Client: What chemical problem does this site pose for a binder?

Consultant: The target is an archaeal protein containing a ribosomal protein L7Ae/L30e/S12e/Gadd45 domain. The site spans helix, strand and loop, and mixes glutamates and basic residues with hydrophobic side chains. A binder has to cover the greasy parts without stranding charged groups that are otherwise comfortable in water. All structures and binding effects here are computed from a model's assessment of the interface, not measured.

Client: The target sequence is: MTLKDLVEAKKANKISYGINVVLKLAKKKKLGKNSRVFVCRDTREETLKELETAGVEFEVLKNKKDISRELELDFDSEVFLIN

The starting nanobody, our first reference, is: QVQLVESGGGLVQAGGSLRLSCAVSGRTFDYLSEGWFRQAPGKEREFVATITRVLGTTLYADSVKGRFTISRDTAKNMVFLQMNSLKIEDTALYYCAVLNTVSFGGRDPLEYVAYWGQGTQVTVSS

How do they meet?

Consultant: I number each chain sequentially, without an antibody scheme. In the binder's CDR1, Leu32 lies against the target's Phe58, Glu59 and Val60. CDR2 covers the target helix from Glu45 to Thr53, while CDR3 runs along the target's Glu57 to Val60.

Client: What happens with D30V and R53K together?

Consultant: Computed binding goes down sharply, and the mutant has no reliable placement. In the reference, binder Asp30 rests against target Arg41, and binder Arg53 forms a salt bridge with target Glu45. Valine removes a charge, while lysine keeps one but lacks arginine's broad hydrogen-bonding head. Either could be responsible.

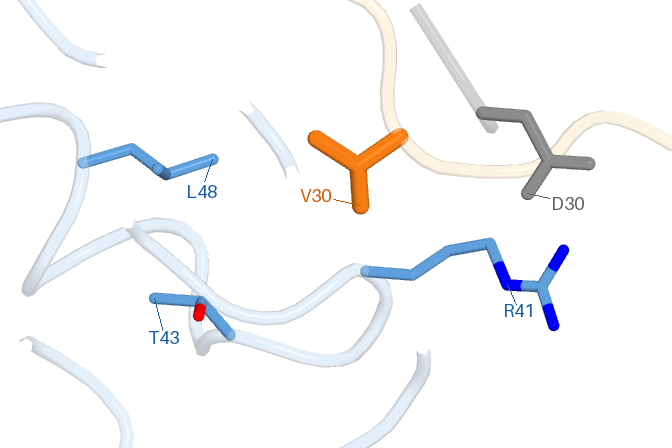
D30V beside target Arg41, Thr43 and Leu48, with the old side chain gray, the new one orange and target residues blue. Dashes in these pictures mark polar contacts in a single prediction; the text goes by what most predictions agree on, which may be fewer bonds.

Client: What about T52N, T57N and R107Q?

Consultant: That mutant comes out far behind in the prediction, with no dependable binding mode. Binder Thr52 originally hydrogen-bonds to target Glu52, which binder Thr57 only grazes. Binder Arg107 sits near target Arg36, so glutamine might relieve repulsion, but any such benefit is hidden in the combination.

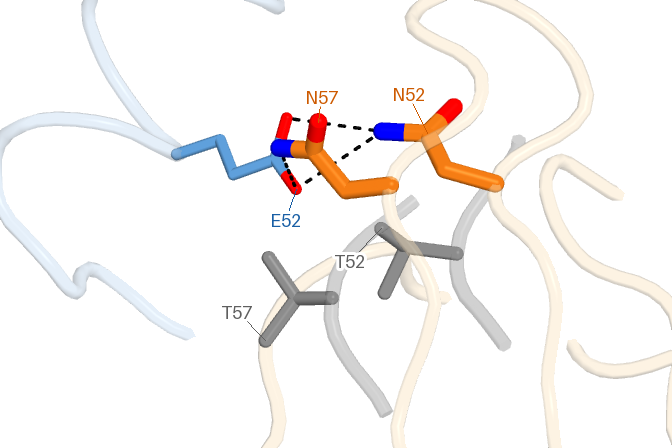
T52N and T57N with target Glu52.

Client: And N100W alone?

Consultant: Computed binding drops steeply. Binder Asn100 in CDR3 lies against target Val60, and their backbones hydrogen-bond. With tryptophan the model cannot settle on a complex. I infer that the large ring does not fit where the main chains approach so closely.

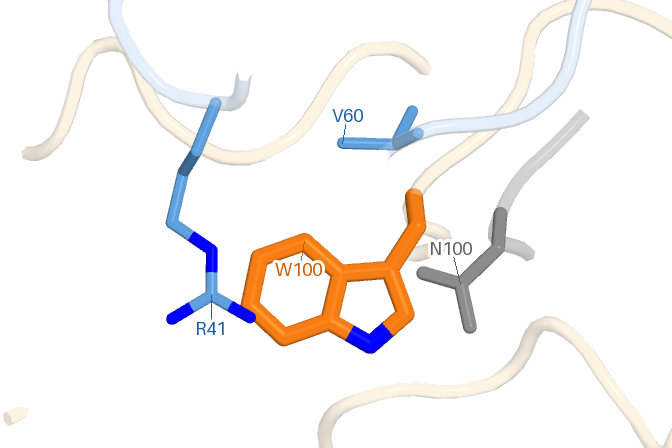
N100W with target Arg41 and Val60.

Client: How does T52S fare?

Consultant: It comes out level, so the reference stays. Serine keeps the hydrogen bond to target Glu52 but loses threonine's packing, suggesting that the hydroxyl matters more than the methyl. Elsewhere, binder Val54 and Val102 reach that glutamate and binder Asp30 pairs with target Arg41, while binder Ser103 loses its hydrogen bond to target Glu57.

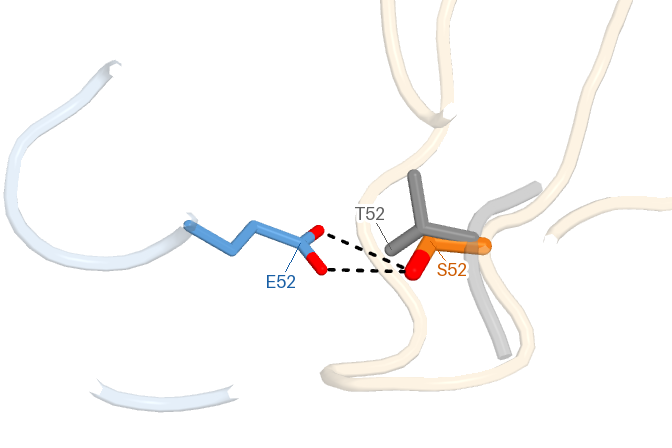
T52S with target Glu52.

Client: What do T57R and T101V do?

Consultant: Computed binding is about unchanged, and neither is kept. Binder Arg57 leans on target Glu52 and hydrogen-bonds to its backbone. Binder Val101 gives up threonine's hydrogen bond to the backbone of target Phe58 and touches target Glu59 instead. The effects could be small or could cancel.

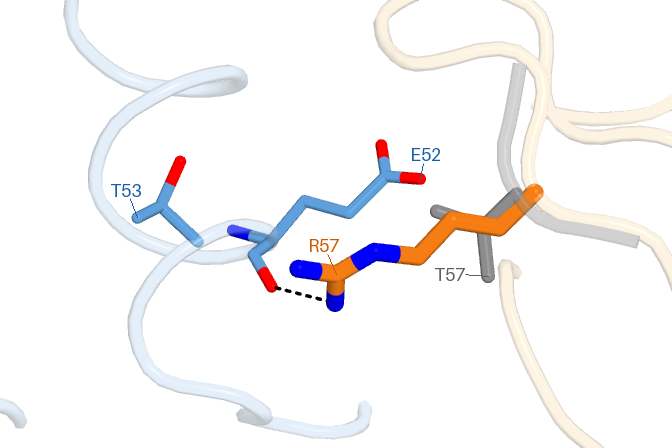
T57R with target Glu52 and Thr53.

Client: What about F29Y with T57N?

Consultant: This mutant comes out ahead in the prediction and becomes the reference. Binder Asn57 turns a glancing contact into a hydrogen bond with target Glu52, a natural job for an amide beside a carboxylate. In CDR1, Tyr29 just brushes target Arg41, where phenylalanine had no lasting contact. The hydrogen bond is the more obvious explanation, but neither substitution is isolated.

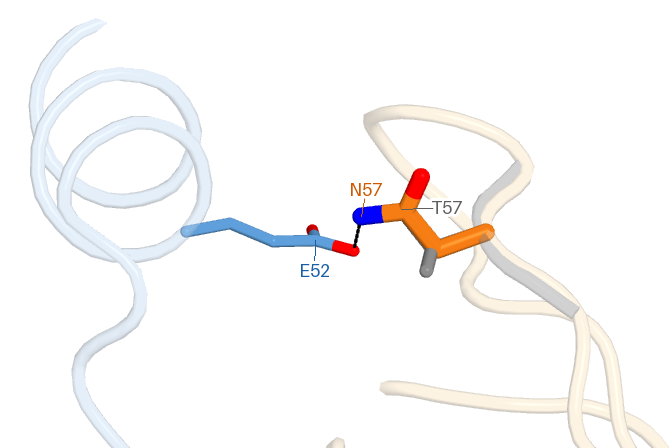
T57N with target Glu52.

Client: And T101V by itself on this reference?

Consultant: Computed binding goes down, so threonine stays. Valine has nearly the same shape but no hydroxyl, and again trades the hydrogen bond to target Phe58's backbone for contact with Glu59. In this setting, that seems a poor exchange.

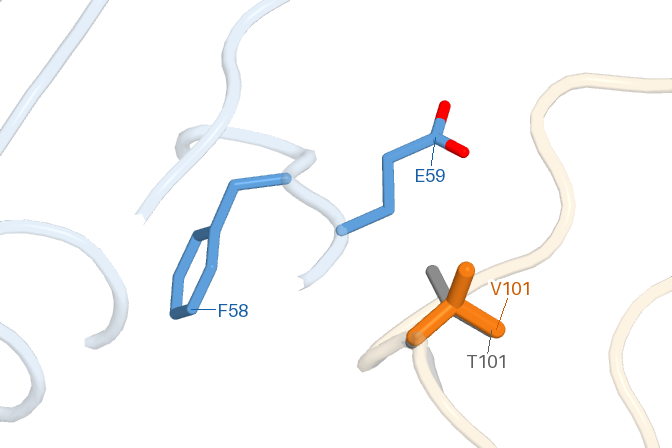
T101V with target Phe58 and Glu59.

Client: How does F104R do?

Consultant: Computed binding goes up, and this is the new reference. Binder Phe104 has no consistent contact, whereas arginine lies against target Glu57 and hydrogen-bonds to it through its own backbone. Binder Gly105 and Gly106 also gain backbone hydrogen bonds to Glu57, and binder Val102 reaches target Glu52. A positive charge suits this acidic patch, but the contacts suggest that much of the gain comes from CDR3 settling around Glu57.

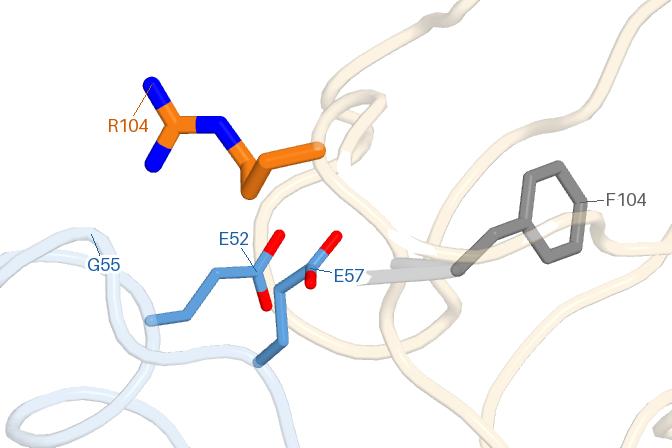
F104R with target Glu52, Gly55 and Glu57, the old binder laid onto the new pose.

Client: What about L32Y and V102H?

Consultant: They leave the mutant far behind in the prediction, without a trustworthy pose. In the reference, binder Leu32 contacts target Leu48, Phe58, Glu59 and Val60. Binder Val102 sits against target Glu52 and Phe58, pairing backbones with the latter. Bulkier, more polar rings plausibly crowd this partly hydrophobic area, though either might do the damage alone.

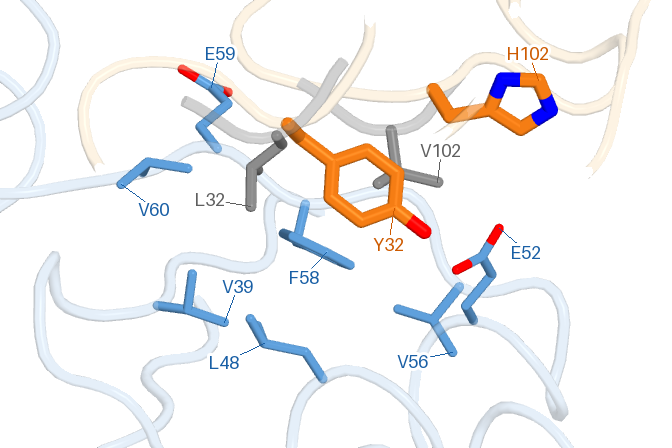
L32Y and V102H with target Val39, Leu48, Glu52, Val56, Phe58, Glu59 and Val60.

Client: What does T101V do with Arg104 in place?

Consultant: This time it comes out ahead in the prediction and joins the reference. Valine still loses the hydrogen bond to target Phe58, and only skims Phe58 and Glu59. However, binder Arg107 exchanges salt bridges with target Glu57 and Glu59 for hydrogen bonds to target Ser35's backbone and, through its own backbone, to Glu57. Binder Tyr112 gains a hydrogen bond to Glu59. I infer that the altered loop can now rearrange to compensate, so a substitution's value depends on its neighbours.

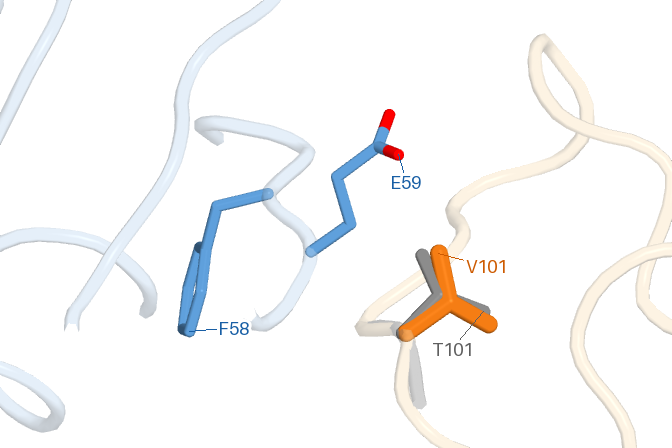
T101V with target Phe58 and Glu59.

Client: And D30E, L32I and V54L together?

Consultant: Computed binding rises, and all three are carried forward. Binder Glu30 has no persistent contact, where aspartate grazed target Arg41. Binder Ile32 keeps target Phe58 and Val60 but leaves Leu48 and Glu59. Binder Leu54 covers target Glu45, Leu48 and Lys49 as valine did, perhaps more fully. Binder Arg107 also regains its salt bridge with target Glu59. This mutant alone cannot apportion the credit.

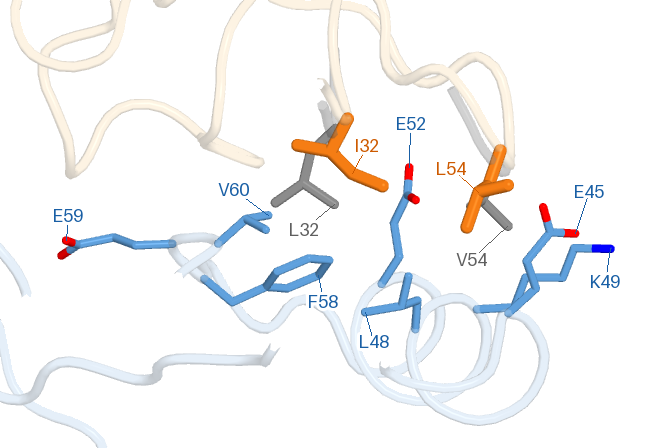
V54L and L32I with target Glu45, Leu48, Lys49, Glu52, Phe58, Glu59 and Val60.

Client: How about L55M?

Consultant: The prediction is essentially a tie, and leucine stays. Either binder side chain rests on target Lys49 and Glu52, probably using the hydrocarbon stems of those charged residues, which appear to accept both shapes.

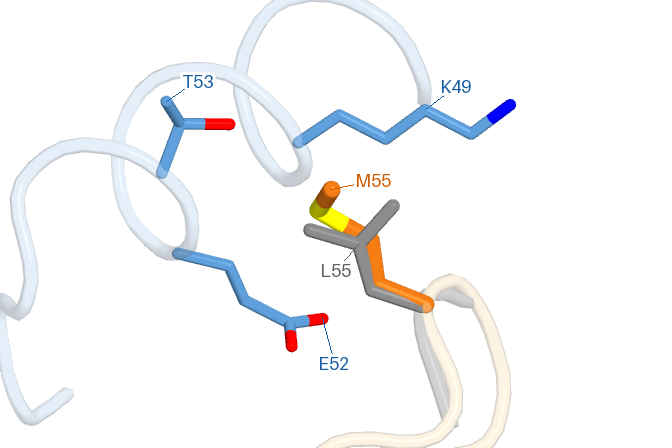
L55M with target Lys49, Glu52 and Thr53.

Client: What happens with the reversion I32L?

Consultant: Computed binding goes down. Leucine keeps target Phe58 and Val60 and adds Glu59, while binder Arg107 comes against target Arg36. Touching more of the target is therefore no guarantee. The contacts do not clearly explain the loss, but this isolates a preference for isoleucine, so Ile32 stays.

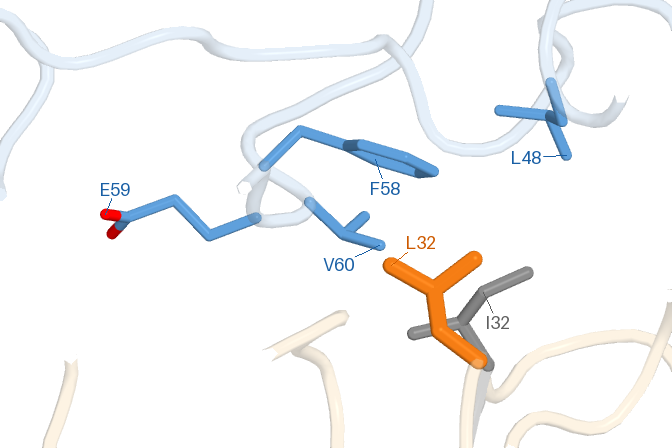
I32L with target Leu48, Phe58, Glu59 and Val60.

Client: And I32H with S103E?

Consultant: The pair comes out far behind in the prediction. Binder His32 retains target Val60 but loses Phe58. Binder Glu103 replaces serine's hydrogen bond to target Glu57 with a negative charge beside that carboxylate. Binder Asn100 also loses its packing against Val60, and binder Arg107 and Tyr112 lose hydrogen bonds to Glu57 and Glu59, respectively. Poorer hydrophobic fit and repulsion may both contribute.

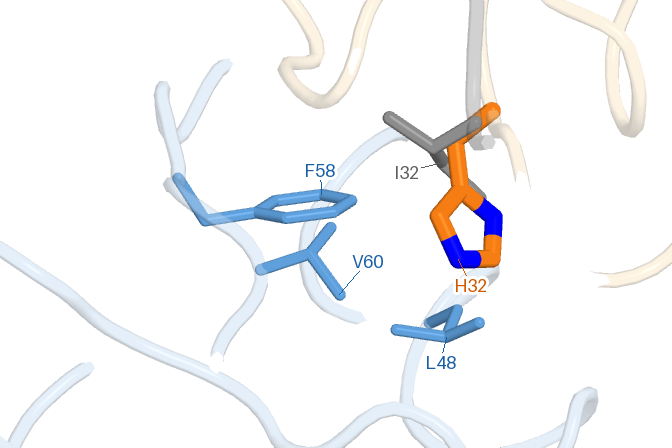
I32H with target Leu48, Phe58 and Val60.

Client: What about T52R, S103L and G106H?

Consultant: Computed binding falls a long way. Binder Arg52 and Leu103 still touch target Glu52 and Glu57, respectively, but the former hydroxyl hydrogen bonds are gone. Binder His106 keeps its backbone bond to Glu57 and reaches target Lys33. Although binder Arg107 gains a salt bridge with Glu57, binder Arg53 loses its bridge to target Glu45, and binder Leu54 leaves target Leu48 and Lys49. My guess is that added bulk pushes CDR2 off the helix, with no single substitution proven responsible.

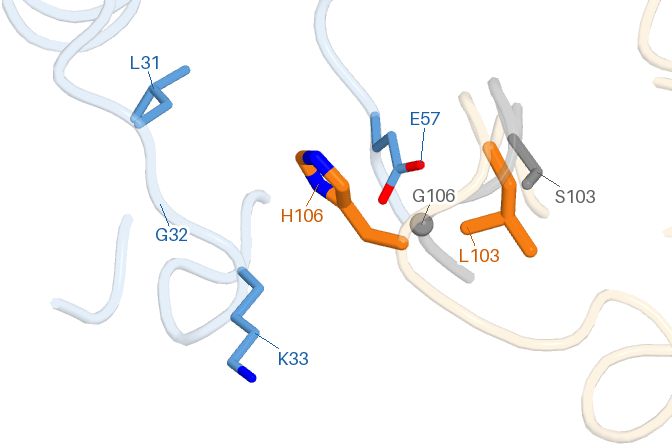
G106H and S103L with target Leu31, Gly32, Lys33 and Glu57.

Client: How does N57Y fare?

Consultant: It holds even in the prediction, so asparagine stays. Binder Tyr57 lies against target Glu52 instead of hydrogen-bonding to it, and binder Arg104 gains a hydrogen bond to that glutamate's backbone. The asparagine's bond thus seems replaceable.

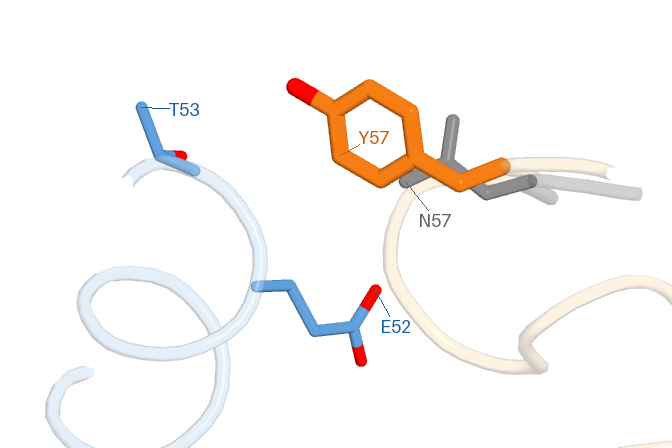
N57Y with target Glu52 and Thr53.

Client: And V102I, G105N and G106D?

Consultant: Computed binding goes down heavily. Binder Ile102 and Asn105 preserve the contacts of the residues they replace. Binder Asp106, however, loses the backbone hydrogen bond to target Glu57 and puts a negative charge next to it. The supporting contacts of binder Asn100, Arg107 and Tyr112 erode as in the Glu103 mutant. Repulsion is my leading suspect, though it is not isolated.

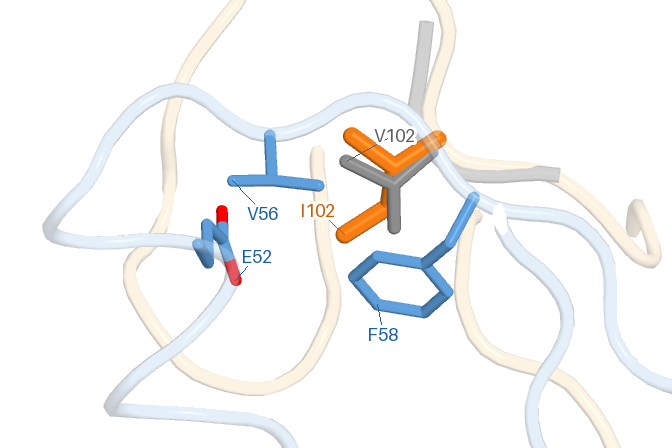
V102I with target Glu52, Val56 and Phe58.

Client: What does G106L do?

Consultant: Computed binding hardly moves, and glycine stays. Leucine keeps the backbone hydrogen bond to target Glu57 and lies against it and target Gly32, while binder Ser103 loses its bond to Glu57. Position 106 can evidently hold a sizeable side chain, which strengthens the suspicion about aspartate's charge.

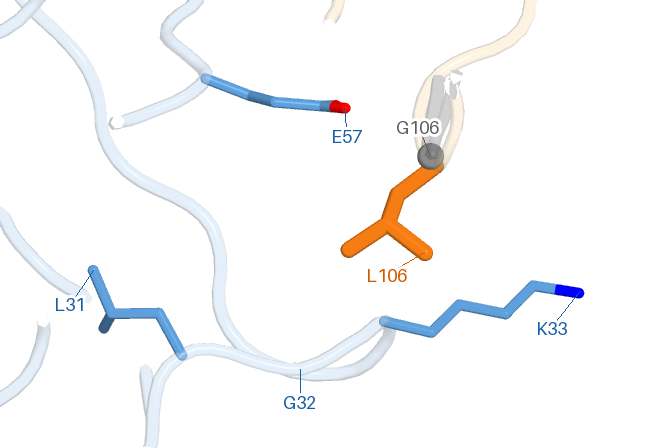
G106L with target Leu31, Gly32, Lys33 and Glu57.

Client: Which design is best overall?

Consultant: The reference carrying F29Y, D30E, L32I, V54L, T57N, T101V and F104R. It comes out far ahead of the start in the prediction, with a confidently modelled interface.

Its sequence is: QVQLVESGGGLVQAGGSLRLSCAVSGRTYEYISEGWFRQAPGKEREFVATITRLLGNTLYADSVKGRFTISRDTAKNMVFLQMNSLKIEDTALYYCAVLNVVSRGGRDPLEYVAYWGQGTQVTVSS

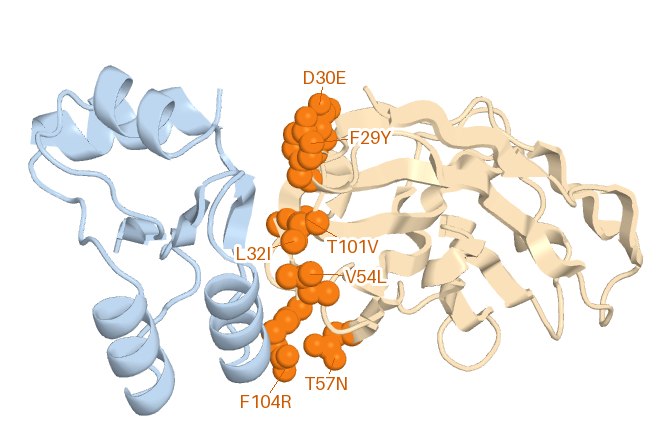
The whole final complex, target pale blue and binder pale orange, with side chains that differ from the start as orange spheres.

Client: So what does this target want from a binder?

Consultant: Along the target strand, the predictions favor isoleucine at binder position 32 against Phe58 and Val60, with compact Asn100 and Val102 pairing backbones with that strand. On the helix, they favor keeping binder Arg53 opposite Glu45, aliphatic side chains at 54 and 55, and a small hydroxyl residue at 52 for target Glu52. Binder position 57 is more permissive.

Around target Glu57, they favor binder Arg104 and a loop that offers backbone hydrogen bonds from positions 104 to 107, with binder Arg107 and Tyr112 engaging target Glu59. Valine at 101 is favored only once Arg104 is present.

They argue against tryptophan at 100. Less certainly, because these appear only in combinations, they also argue against polar rings at 32 or 102, replacing the hydroxyl residue at 52, and acidic side chains at 103 or 106 beside target Glu57.